# Mutating a minibinder against phosphoribosyl-AMP cyclohydrolase

The target was phosphoribosyl-AMP cyclohydrolase from the Bacteroidota/Chlorobiota group.

Target sequence: MKKLILEYQNKWASGIVEIGKTKNNFKESVSVTTKFINELYDFENGNVQFKPTKASEKQFRNDFESALSYFIGNNTDFSEDSGFALNPWVSVEFENDSINVVGDVGIAMGNYFFTDLKGEKTKVEYSFVYKREGESLRIILHHSSLPYALV

Starting binder sequence: MSRRSRRRRRRLMQLREALFEAFFAALDADDDDDDDDDEENERRTNEKIWAFIRLLAKIMKALDQ

Modelled complex:
Amino acid sequence: MKKLILEYQNKWASGIVEIGKTKNNFKESVSVTTKFINELYDFENGNVQFKPTKASEKQFRNDFESALSYFIGNNTDFSEDSGFALNPWVSVEFENDSINVVGDVGIAMGNYFFTDLKGEKTKVEYSFVYKREGESLRIILHHSSLPYALV
Amino acid sequence: MSRRSRRRRRRLMQLREALFEAFFAALDADDDDDDDDDEENERRTNEKIWAFIRLLAKIMKALDQ
Repeated sequence: MKKLILEYQNKWASGIVEIGKTKNNFKESVSVTTKFINELYDFENGNVQFKPTKASEKQFRNDFESALSYFIGNNTDFSEDSGFALNPWVSVEFENDSINVVGDVGIAMGNYFFTDLKGEKTKVEYSFVYKREGESLRIILHHSSLPYALV
Repeated sequence: MSRRSRRRRRRLMQLREALFEAFFAALDADDDDDDDDDEENERRTNEKIWAFIRLLAKIMKALDQ
């Protein structure tokens, strides 16, 4: 289970980078990101709780459209969405604090670091809950936030 | 999940994929170059894509019931 979680973190990281490469072709962005979400998240069964870092008005993105909108934007129903994955990012690196396994559920918490085109890293805190389905994992909870900062 | 529910879910996902493919094929066929360089054309295309995504979500929900 823990080894599979590390593998699926790498799939997520690589997926974000690949979405970023489509920045200048929105049709391609929709296609690539739809595959990313369908492979990695369990929206098909309605089992996803998602609070992404930069969502402040419609904070919870618990369906396919609202999650897709967060990653690629250009959606007038979600005007706050700039397209997180279309920044773009050149790498995403996980720094796990803990991974716990309870039956067919895996829970991972830690940091991930997003590196932009200028080489600048942004430290973000993540929580992923995975449900195992045979030899694959699906995300059923994703919470992402900036580290606490004093004003 | 039952065997019947897995078969139904597979058919629904196949339908979803087919509708996506048909929509993008139609969008590409309608892509004339008589107004081919402005950000307004891109914005209109993106609005059509999102309108389709919203419609598809409603269709899939209705068929799943």

Every structure and binding effect described here was computed rather than measured.

## Candidate 1: W to Y at position 50

The first mutation was W to Y at position 50, in the binder's second helix. The tryptophan lay against target residues F26, E65, L68, S69, I72, N74 and N75, and hydrogen-bonded to the backbone of G73 and N74.

The variant was predicted to engage the target more strongly than the starting design did, and it became the current lead. Tyrosine gave up the contact with the target's I72 and the hydrogen bond to N74 but kept the rest. Its smaller ring, tipped with a hydroxyl, may have fitted this partly polar site more comfortably.

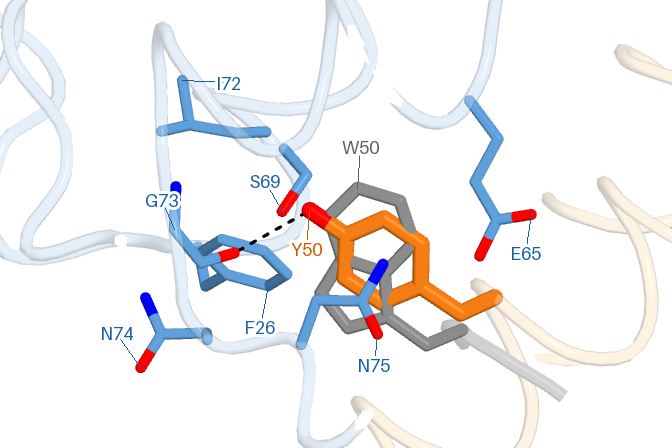
W to Y at binder position 50, with the old side chain in gray, the new one in orange and target residues including F26, E65, G73 and N74 in blue. Throughout, dashed lines are the polar contacts of just the one model drawn; some don't hold up in repeat predictions, and the text doesn't count them.

## Candidate 2: F to I at position 20

Next came F to I at position 20, in the binder's first helix, where phenylalanine rested on the target's T34.

The mutation was expected to improve binding, and it joined Y50 in the current lead. Isoleucine still met T34, and contacts appeared elsewhere: binder M1 with target E133, binder M13 with target N38, and binder R16 with target T34. A more compact hydrophobic side chain probably let the helix settle closer to the target.

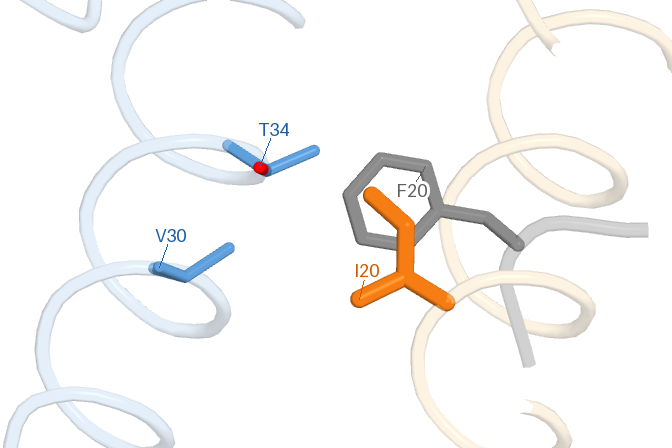
F to I at binder position 20, beside target V30 and T34.

## Candidate 3: R to D at position 54

This candidate carried R to D at position 54, in the second helix. The arginine leaned on the target's E65 and formed salt bridges with E65 and D77.

For this binder, the mutation hindered predicted binding, so R54 stayed. Aspartate lost the salt bridges and set its own negative charge near the target's E65. Trading attraction for repulsion at an acidic patch was the likely cost.

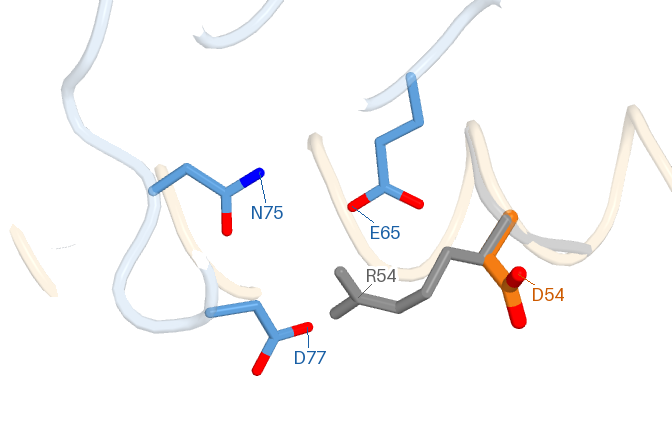
R to D at binder position 54, with target E65, N75 and D77.

## Candidate 4: Y to Q at position 50

The current lead's Y50 touched target F26, E65, L68, S69, N74 and N75, and hydrogen-bonded to the backbone of G73. A change was made at this second-helix site: Y to Q at position 50.

The computed outcome for binding was a steep decline, and Y50 was retained. The variant could not be placed reliably on the target, so glutamine's contacts were unknown. Since tryptophan and tyrosine had both been accommodated, the site probably needed a broad aromatic face, which a flexible amide could not supply.

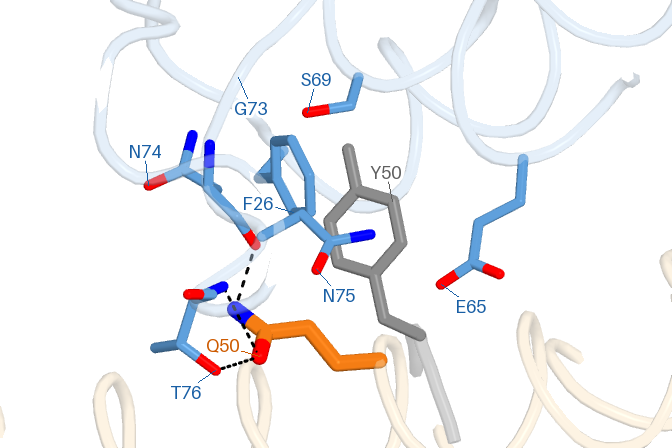
Y to Q at binder position 50, with target residues including F26, E65, G73 and N74.

## Candidate 5: D to W at position 28

The mutation D to W at position 28 fell near the end of the first helix, where aspartate formed a salt bridge with the target's K27.

In the modelled comparison, the advantage went to the current lead by a wide margin. Tryptophan only grazed K27. Binder R54 gained a hydrogen bond to target N75, but binder M1, R16 and Y50 lost their contacts with target E133, T34 and S69, respectively. Replacing a charge pair with a bulky, poorly supported ring seemed to disturb the fit well beyond the mutated site.

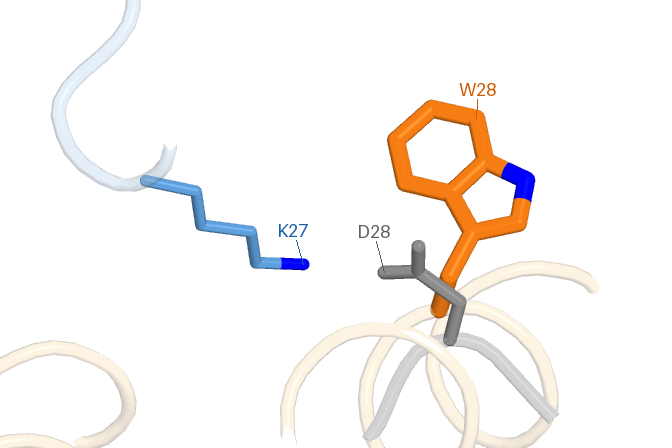
D to W at binder position 28, next to target K27.

## Candidate 6: R to L at position 16

This candidate introduced R to L at position 16, in the first helix. The arginine lay against target T34 and F64, hydrogen-bonded to N38 and formed a salt bridge with E44.

The variant was one to drop, as it was predicted to bind the target worse. Leucine made only glancing contact with target T34 and N38, and binder M1 parted from target E133. A purely hydrocarbon side chain could not take over arginine's polar interactions, and it apparently offered too little packing in return.

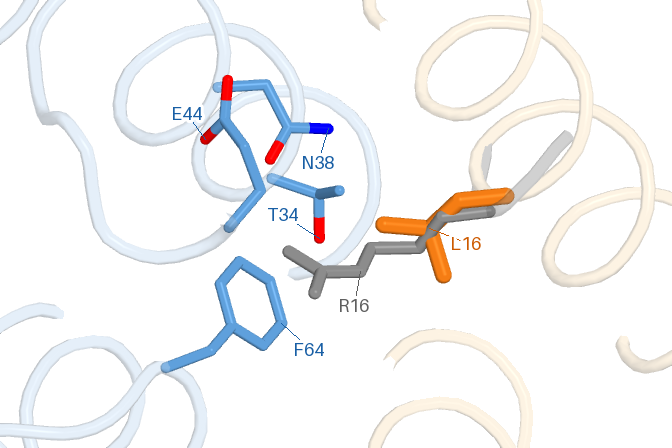
R to L at binder position 16, among target T34, N38, E44 and F64.

## Candidate 7: R to Y at position 9

Earlier in the first helix came R to Y at position 9. The arginine formed salt bridges with target D42 and E133, but also sat near the positive charge of target R138.

In the prediction, the variant engaged the target about as strongly as the current lead did, and it was not adopted. Tyrosine hydrogen-bonded to target D42 and rested on E44 and N45. These contacts, along with relief from the repulsion, may have offset the lost salt bridges.

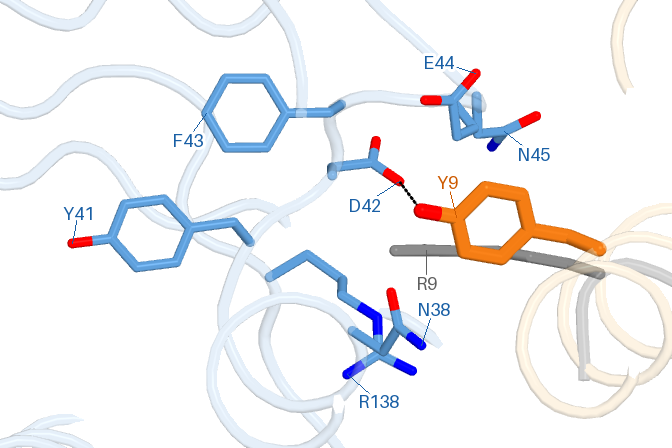
R to Y at binder position 9, with target residues including D42, E44, N45 and R138.

## Candidate 8: N to H at position 46

The mutation N to H at position 46 altered a second-helix residue that touched the target's F26 and N74.

It was expected to leave binding essentially as it was, so N46 remained. Histidine kept the same partners, while binder I49 picked up target F26 and binder I53 picked up target L68. The polar ring seemed an adequate substitute for the amide, though the extra contacts brought no evident benefit.

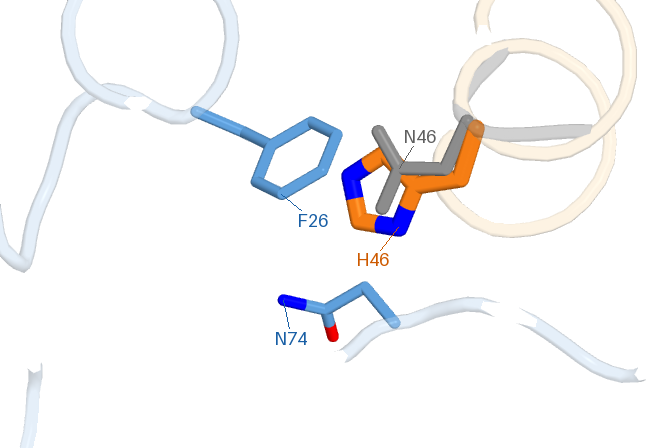
N to H at binder position 46, beside target F26 and N74.

## Candidate 9: E to R at position 47

One residue along, E to R at position 47 reversed the charge of a side chain that only brushed the target's T76.

For this binder, the mutation was neutral for predicted binding and was set aside. Arginine made fuller contact with T76, and binder I49 reached target F26. Neither glutamate nor arginine formed a salt bridge with the target, which may explain why the sign of the charge mattered so little.

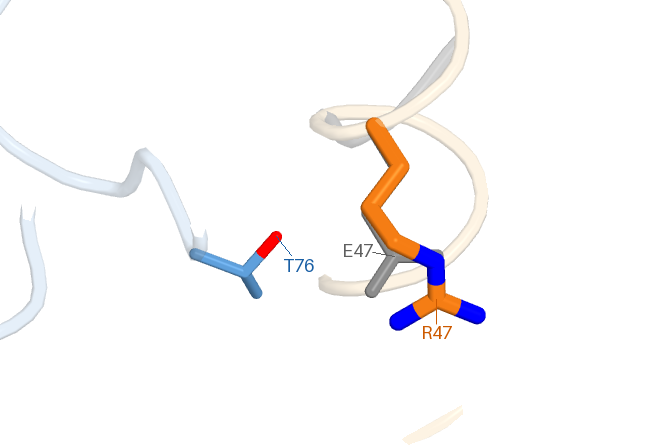
E to R at binder position 47, next to target T76.

## Candidate 10: R to K at position 9

The binder's R9 still paired with target D42 and E133, close to target R138. A charge-preserving change was made there: R to K at position 9.

The computed outcome for binding was no appreciable change, and the current lead stood. Lysine lay against target E44 and N45 and hydrogen-bonded to the E44 backbone. Binder M1 moved from target E133 to N45, binder R16 lost its contact with target T34, and binder R10 approached the like-charged target R138. The gains and losses appeared to cancel.

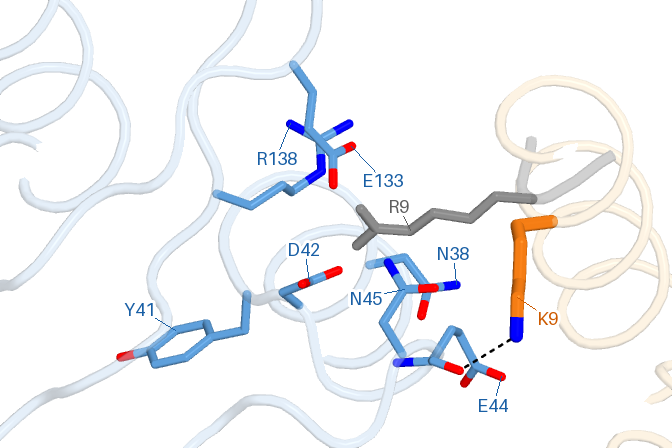
R to K at binder position 9, with target residues including D42, E44, N45 and E133.

## Candidate 11: R to N at position 9

With R to N at position 9, a short, neutral amide replaced the arginine that bridged to target D42 and E133.

Against the current lead, predicted binding came out roughly tied, so arginine was kept. Asparagine touched target E44 and hydrogen-bonded to its backbone and to N45. Binder M1 again shifted from target E133 to N45, while binder R16 lost its contact with target T34 and its salt bridge with target E44. The new hydrogen bonds may have compensated, or the lost interactions may have been worth little.

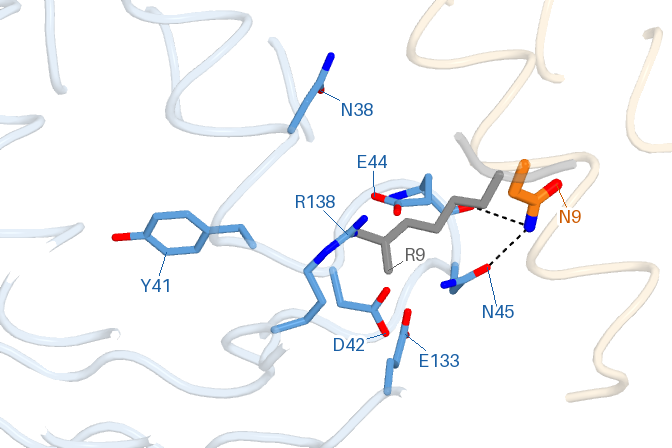
R to N at binder position 9, with target residues including D42, E44, N45 and E133.

## Candidate 12: R to Q at position 16

This candidate carried R to Q at position 16. In the current lead, that first-helix arginine still touched target T34 and F64, with a hydrogen bond to N38 and a salt bridge to E44.

The variant was a keeper, predicted to bind the target better, and Q16 joined I20 and Y50 in the current lead. Glutamine retained only the hydrogen bond to target N38. Leucine had lacked that bond and fared worse, which suggested that it mattered more than the salt bridge. The contacts did not explain why glutamine surpassed arginine, although a shorter side chain generally loses less freedom when held in place.

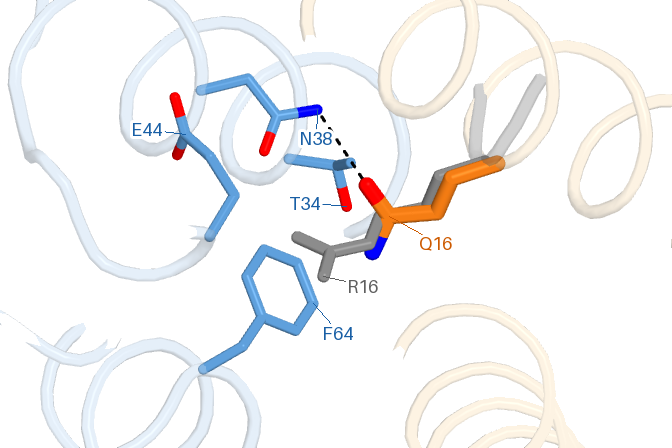
R to Q at binder position 16, among target T34, N38, E44 and F64.

## Candidate 13: T to E at position 45

The mutation T to E at position 45 lay in the second helix, where threonine scarcely reached the target's K27.

As modelled, the variant engaged the target about as strongly as the current lead did, and T45 stayed. Glutamate formed a salt bridge with K27. That lysine already had a partner in the binder's D28, so another acidic group may have had little to add.

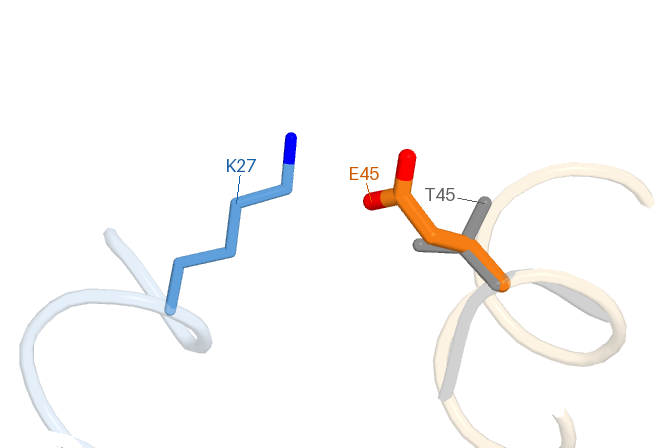
T to E at binder position 45, next to target K27.

## Candidate 14: R to L at position 6

Near the start of the first helix, R to L at position 6 replaced an arginine that rested against the target's E133.

The mutation was expected to leave binding much the same and was not carried forward. Leucine also rested against E133. The arginine had formed no salt bridge there, so its contribution was probably simple surface contact, which leucine could match.

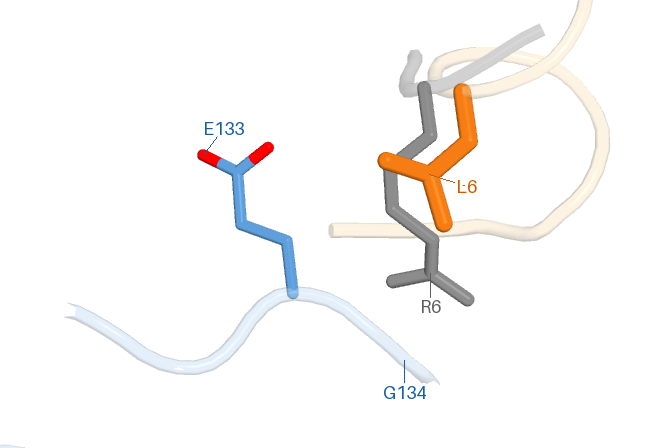
R to L at binder position 6, beside target E133 and G134.

## Candidate 15: R to N at position 9

The mutation R to N at position 9 came up again, now in a binder carrying Q16. In this setting, the arginine lay along target E44 and N45 and formed a salt bridge with E133.

For this binder too, the mutation was computed to be binding-neutral, and R9 remained. Asparagine kept the contact with target E44 and hydrogen-bonded to N45, apparently a fair exchange for the salt bridge.

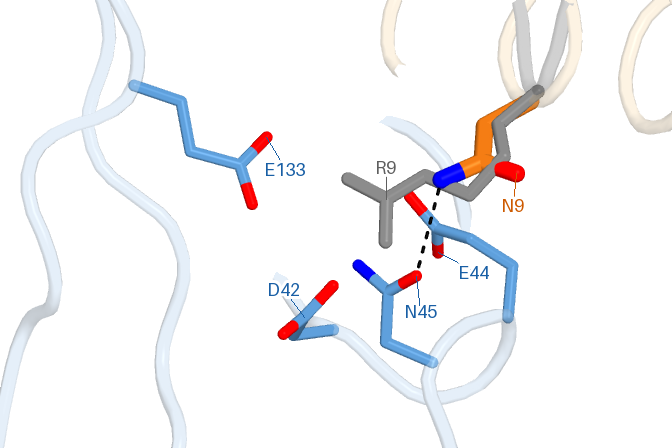
R to N at binder position 9, with target D42, E44, N45 and E133.

## Candidate 16: R to Q at position 9

A further change was made to the binder: R to Q at position 9. It removed the same arginine, which touched target E44 and N45 and paired with E133.

The predicted outcome for binding was no real change, leaving the current lead in place. Like asparagine, glutamine met target E44 and hydrogen-bonded to N45. This polar stretch of the target seemed to offer alternative partners to every side chain tried at position 9.

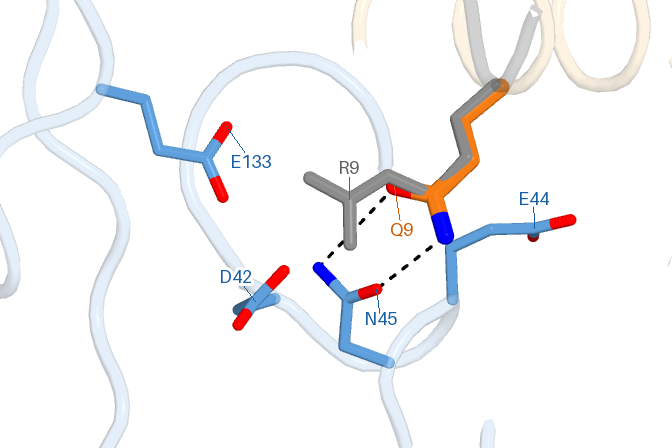
R to Q at binder position 9, with target D42, E44, N45 and E133.

## The final design

The best design was candidate 12, which combined W to Y at position 50, F to I at position 20 and R to Q at position 16. It was predicted to bind far better than the starting design, and its interface was modelled with confidence.

Final binder sequence: MSRRSRRRRRRLMQLQEALIEAFFAALDADDDDDDDDDEENERRTNEKIYAFIRLLAKIMKALDQ

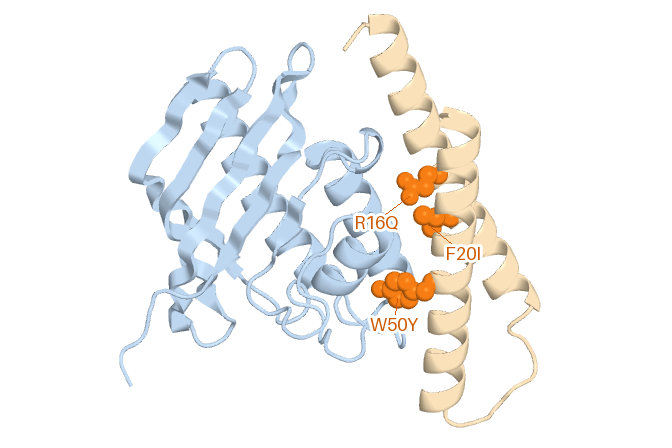
The whole final complex, with the target in pale blue, the binder in pale orange and the side chains that differ from the start as orange spheres.

## What this target wants from a binder

On the binder's second helix, the predictions favored an aromatic residue at position 50, tyrosine over tryptophan, in the site formed by target F26, E65, L68, S69 and the loop from G73 to N75. They also favored keeping a positive side chain at position 54, facing target E65 and D77.

On the first helix, they favored a hydrogen-bonding residue at position 16 for target N38, with glutamine the best of those tried. Position 20 did better with a compact hydrophobic side chain against target T34, and position 28 with an acidic one paired to target K27. Binder positions 6, 9, 45, 46 and 47 tolerated the mutations tried, but new contacts there brought no predicted gain.

The predictions argued most strongly against giving up the aromatic ring at position 50 and against replacing the aspartate at position 28 with a bulky hydrophobic residue. They also disfavored a negative charge at position 54 and a nonpolar side chain at position 16.